Researcher: What surface does the binder cover on our target, the nucleoporin Nup54 alpha-helical domain-containing protein from Neocallimastix californiae?

The target sequence, possibly a single domain, is MNVFKILNTLPLLENYNNDINEWIEELTELFELWNIKEQERRFILCKECVNKEIRYVLDELKEKNNQVPSLKEIKIALEEYLEITSSVKYWNLINLKINSNESISNFNYKYLRKYNDIDSNIKKLITVNNYVNSIRSRIYPCLRILEEEIEDIKEAIKYAEKVERIEKKLNLNLNNIYKNNKME

The starting minibinder, 64 residues long, is MKKFEKNRQKRKEMRELFKELDKVLKKLAKAIENGEDPETIKTLASEIEFIIAAIDKLRKQLKS

The predicted pose of the binder on its target:
Amino acid sequence: MNVFKILNTLPLLENYNNDINEWIEELTELFELWNIKEQERRFILCKECVNKEIRYVLDELKEKNNQVPSLKEIKIALEEYLEITSSVKYWNLINLKINSNESISNFNYKYLRKYNDIDSNIKKLITVNNYVNSIRSRIYPCLRILEEEIEDIKEAIKYAEKVERIEKKLNLNLNNIYKNNKME
Amino acid sequence: MKKFEKNRQKRKEMRELFKELDKVLKKLAKAIENGEDPETIKTLASEIEFIIAAIDKLRKQLKS
């Protein structure tokens, strides 16, 4: 067992940017991959995934239980401590931003996953302008969405992918034209 | 330890802001569903923006 490889692959948990369920699932997959069955070792690895504040919460849980807590008990305790609410999911979505080298298609997959996890009554409050802000570094798709006055967020998401495909086609054609003219 | 306790207090404040944000989000959704007047909707939207700004400020402080 390579300890450095395990430590480098640990899924980290941050207070307000992480899905606790997803974190637990990733840990379980890691433990199965590396055949880590001992509860004490699993607990030590969980503590390596978190900051000092959350580590303190885990230590208190162990002390209260007088035994090493299970992943299920850890999940429940962290959800209670972090008070994960609809507003946390809302905040995480409106602050999600496309990376400079990320395609709109890949970003939209992540965005829709988070969007669909939001409570239906709160989902109504998420607007096309919120989505445009998430991809605002991609100026042309944003301008086209606003120009078309698209009001449905799922239509805006789909349209942004279409605009990106068209833009890539145009850039390829322009590069070919420029390259041919330069040789002449 | 003092840095740990300062950060713990800020995280507690941030959780209270998320609780307040949850209440205002639900109020706004209900106000829109009920067709309440534009002034009420504008006020609730402004409260949401204020709360989000406060959360963003605390998050930046925790990352530094």

Modeller: Its two helices cover a largely helical patch that includes target S87, Y90, W91, I94, I122 and L125, with loop residue E83 nearby. All structures and binding effects here are computed, not measured.

Researcher: What does R15→V do in the binder's first helix?

Modeller: Computed binding goes up. Valine touches target E83, as arginine did, while binder D22 gains contacts with target T85 and S87, and binder K63 reaches target Y16. The shorter side chain may let the binder settle closer. This mutant becomes the incumbent.

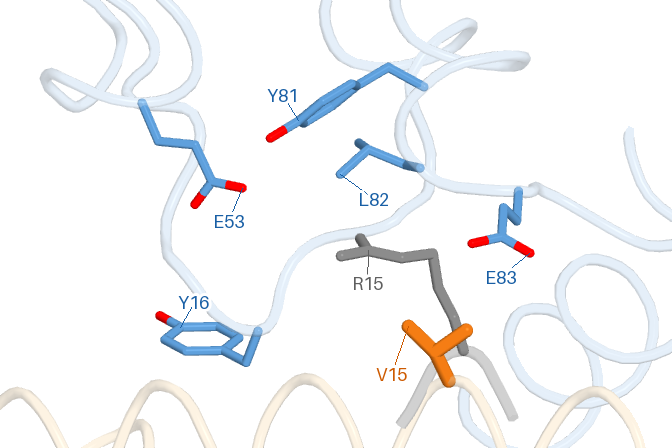
R15→V near target Y16 and E83, with the old side chain gray, the new one orange and target residues blue. Throughout, dashed lines are the polar contacts of just the one model drawn; the description keeps to bonds found in a majority of the models.

Researcher: And adding F4→E/D56→N?

Modeller: Predicted affinity rises, so both are kept. Position 4 makes no lasting target contact with either side chain. On the second helix, N56 retains aspartate's hydrogen bond to target W91 and adds one to N95. An amide can both donate and accept hydrogen bonds, which may explain the gain, though neither mutation appears alone.

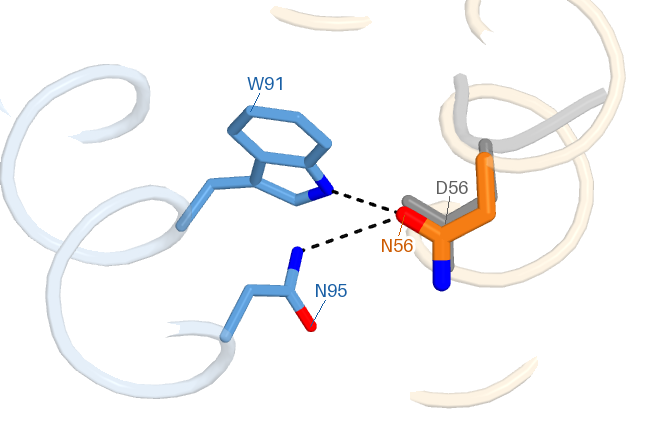
D56→N beside target W91 and N95.

Researcher: What about R59→Q, further along that helix?

Modeller: It is predicted to be harmless, but no real improvement. Glutamine rests against target W91 just as arginine does, suggesting the positive charge is dispensable. The incumbent stays.

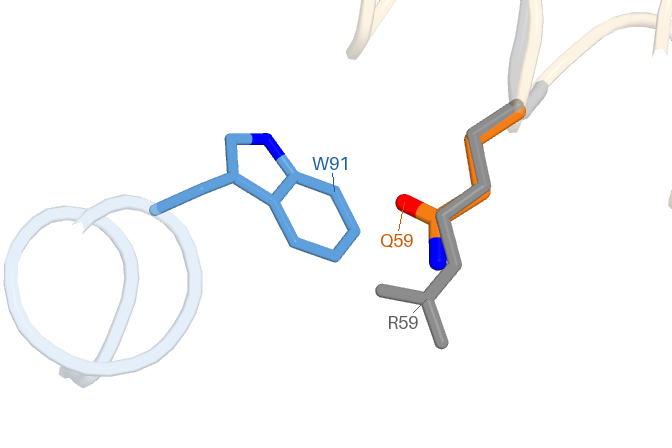
R59→Q beside target W91, with the old binder superimposed on the new pose.

Researcher: How does I52→Q fare?

Modeller: Computed binding drops sharply. Binder I52 lies against target W91 and I94, whereas glutamine only grazes them and Y90. Binder N56 also loses its hydrogen bonds. A polar amide probably suits this hydrophobic patch poorly and unsettles its neighbours. Isoleucine stays.

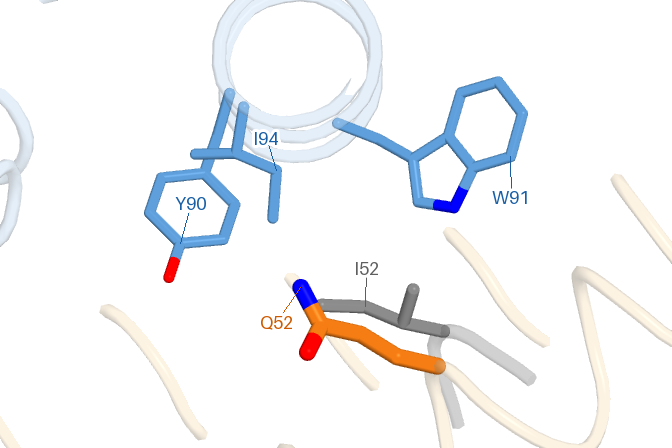
I52→Q among target Y90, W91 and I94.

Researcher: And K26→E/R59→D, one mutation on each helix?

Modeller: The pair is predicted to be helpful and becomes the incumbent. Binder K26 only brushed target N121, but glutamate forms a hydrogen bond with it. D59 still leans on target W91. The new bond is a plausible cause, but the two mutations' effects cannot be separated.

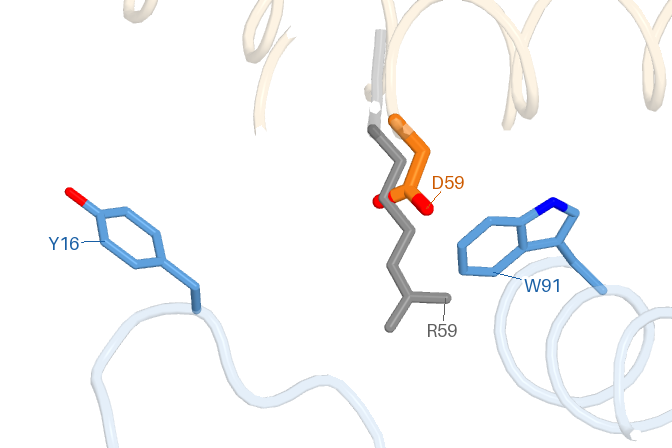
R59→D with target Y16 and W91.

Researcher: What happens with L28→W?

Modeller: Predicted affinity falls steeply. Leucine on the first helix meets target L125, but with tryptophan the binder has no reliable modelled placement. The large ring may simply not fit, so L28 remains.

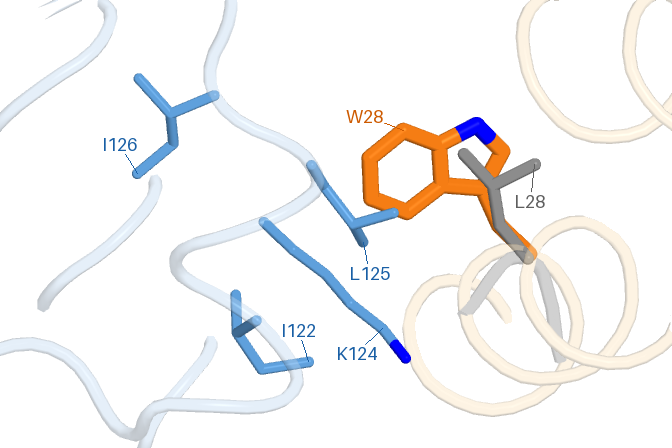
L28→W near target I122, K124, L125 and I126, overlaid on the earlier pose.

Researcher: And R11→A, earlier in that helix?

Modeller: Computed binding goes down. In the incumbent, R11 lies against target Y16, and alanine has no steady contact. A long side chain seems necessary to reach that loop, so arginine is retained.

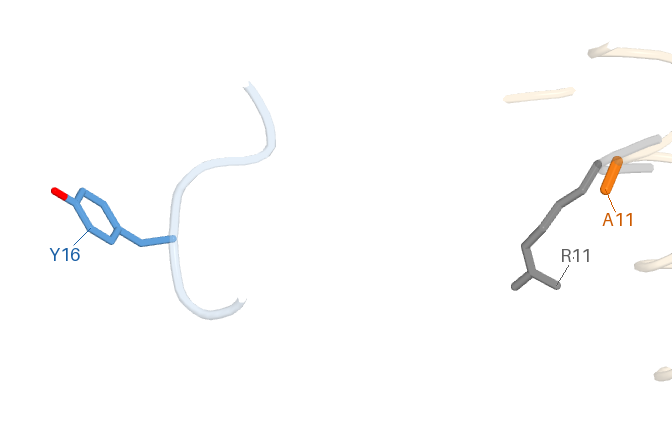
R11→A beside target Y16.

Researcher: Back at position 52, what does I52→A do?

Modeller: It is predicted to be very harmful and is dropped. The incumbent's isoleucine now sits against target Y90 and I94, and alanine leaves the binding pose uncertain. Together with the glutamine result, this suggests the site needs both nonpolar character and enough bulk.

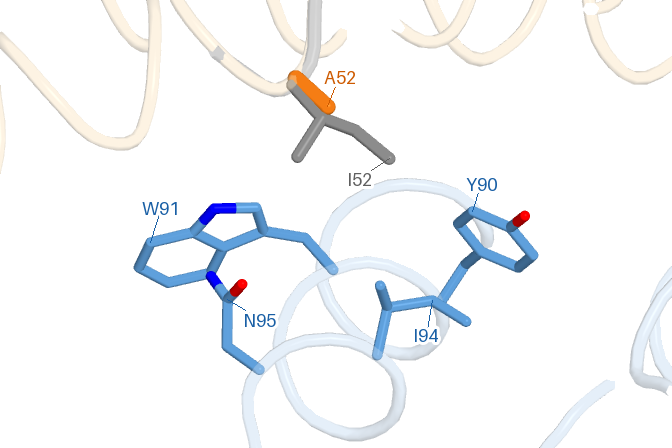
I52→A near target Y90, W91, I94 and N95, overlaid on the earlier pose.

Researcher: How about L25→K/A29→L on the first helix?

Modeller: Predicted affinity plunges, and the incumbent stands. Binder L25 nestles among target S87, Y90, I122 and L125, while A29 touches L125. The mutant has no dependable pose. Lysine could be burying a charge, leucine could be crowding L125, or both.

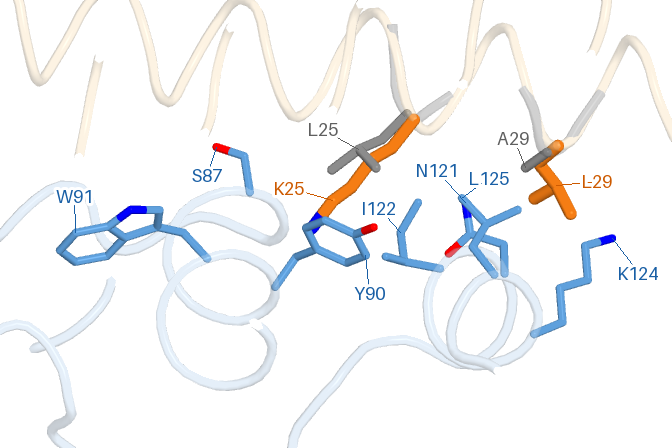
L25→K/A29→L near target S87, Y90, I122 and L125, overlaid on the earlier pose.

Researcher: And L21→Q/L25→Y?

Modeller: Computed binding goes far down, with no clear docking arrangement, so both leucines stay. L21 normally rests on target S87, beside the pocket L25 fills. Glutamine adds polarity and tyrosine adds bulk, and either might disrupt that fit.

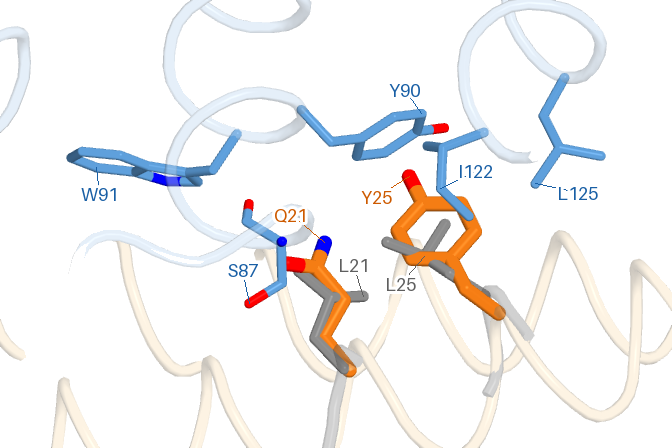
L21→Q/L25→Y near target S87, Y90, I122 and L125, overlaid on the earlier pose.

Researcher: What does I48→V/I55→A give on the second helix?

Modeller: The pair is predicted to be harmful and is set aside. V48 sits more firmly against target Y90 than I48 did, and A55 still touches target W91. Alanine may cover less of the ring than isoleucine, but the contacts alone don't explain the decline.

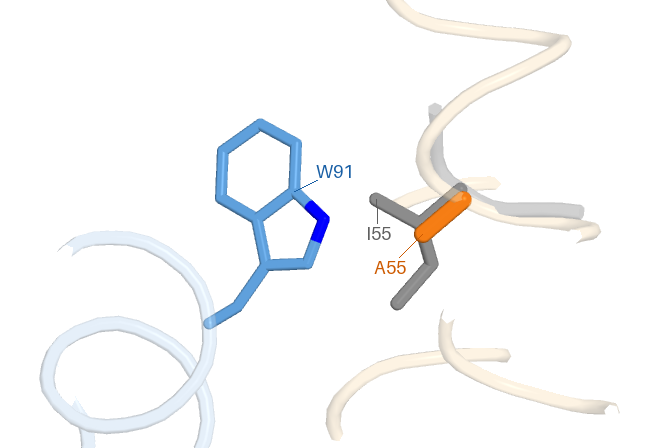
I55→A beside target W91.

Researcher: And I48→M/I55→F at the same positions?

Modeller: Predicted affinity falls a long way, so the isoleucines remain. I48 skims target Y90 and I55 presses on W91, but the mutant cannot be placed with confidence. Phenylalanine may crowd the tryptophan, although methionine could also contribute.

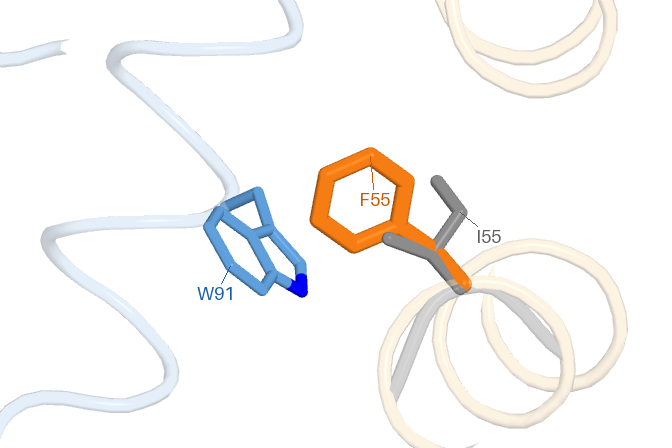
I55→F beside target W91, overlaid on the earlier pose.

Researcher: What about E33→I/D59→E?

Modeller: Computed binding declines, and neither is kept. Binder E33 has no steady partner, and isoleucine there only grazes target K124. E59 maintains the contact with target W91. However, the binder shifts and its E26 loses the hydrogen bond to target N121, which may account for the cost. Which mutation causes the shift is unclear.

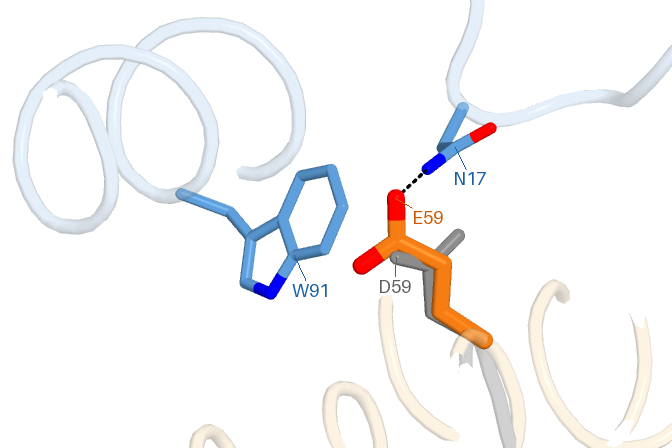
D59→E near target N17 and W91, with the old binder superimposed on the new pose.

Researcher: And D22→Y/L25→M?

Modeller: This is predicted to be strongly harmful, leaving no trustworthy pose, and the incumbent holds. Binder D22 hydrogen-bonds to target T85 and S87, including the S87 backbone, an arrangement a bulky tyrosine is unlikely to reproduce. Methionine is a milder substitute for L25 in its pocket, but its share of the loss is unknown.

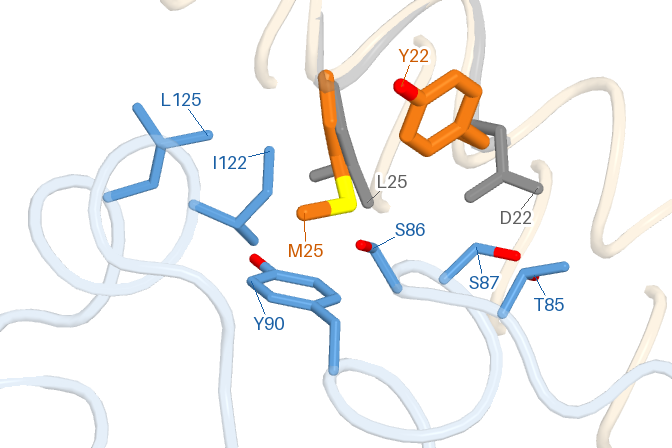
D22→Y/L25→M near target T85, S87, Y90 and L125, overlaid on the earlier pose.

Researcher: How does R11→Q/F18→M turn out?

Modeller: Predicted affinity drops heavily, and the pose becomes uncertain, so both are discarded. R11 reaches target Y16, while F18 lies across target S87, V88 and W91 and makes a backbone hydrogen bond with S87. Flexible methionine may replace that flat ring poorly, and the alanine mutant already suggests that losing R11 carries a cost.

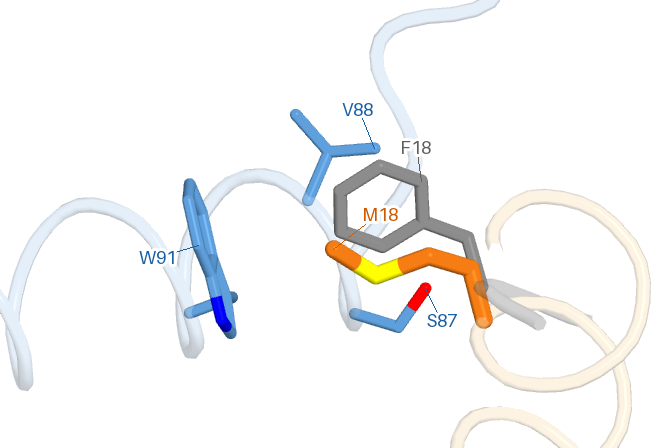
F18→M among target S87, V88 and W91.

Researcher: And N56→Y?

Modeller: Computed binding goes down markedly, with no convincing placement on the target. Tyrosine is probably too large to match asparagine's hydrogen bonds to target W91 and N95. N56 stays.

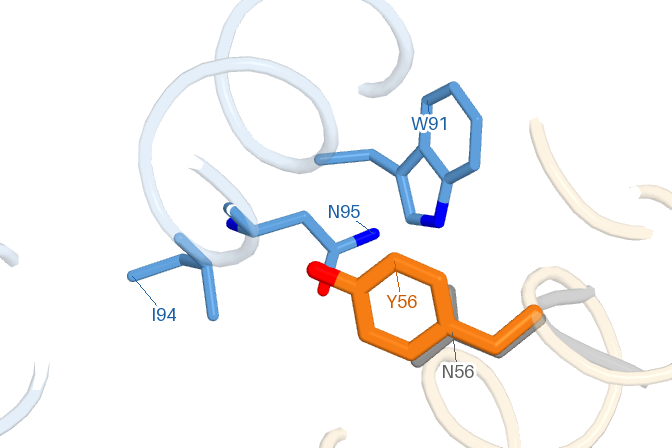
N56→Y near target W91, I94 and N95, overlaid on the earlier pose.

Researcher: Which design is best overall?

Modeller: The incumbent, carrying F4→E/R15→V/K26→E/D56→N/R59→D. Its predicted binding is far better than the starting design's, and its interface is modelled with confidence.

Its sequence is MKKEEKNRQKRKEMVELFKELDKVLEKLAKAIENGEDPETIKTLASEIEFIIAAINKLDKQLKS

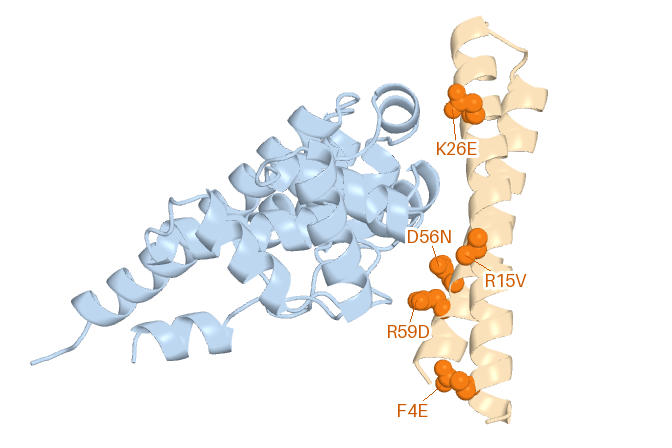
The final complex, with the target pale blue, the binder pale orange and side chains that differ from the start as orange spheres.

Researcher: So what does this target want from a binder?

Modeller: The predictions favor a closely fitted hydrophobic centre. Binder F18 and I55 cover target W91, I52 meets Y90 and I94, and L21 rests on S87. Binder L25 fills the pocket by target I122 and L125, flanked by L28 and a small A29.

Around that centre, they favor well-placed polar groups: binder D22 for target T85 and S87, E26 for N121, and the N56 amide for W91 and N95. A long R11 reaches target Y16, valine does better than arginine at binder position 15, and position 59 needs no positive charge.

They argue against shrinking I52 or making it polar, and against large aromatics at 28 or 56. Replacing binder residues 18, 21, 22, 25, 29, 48 or 55 also looks risky, though that evidence comes only from paired mutations.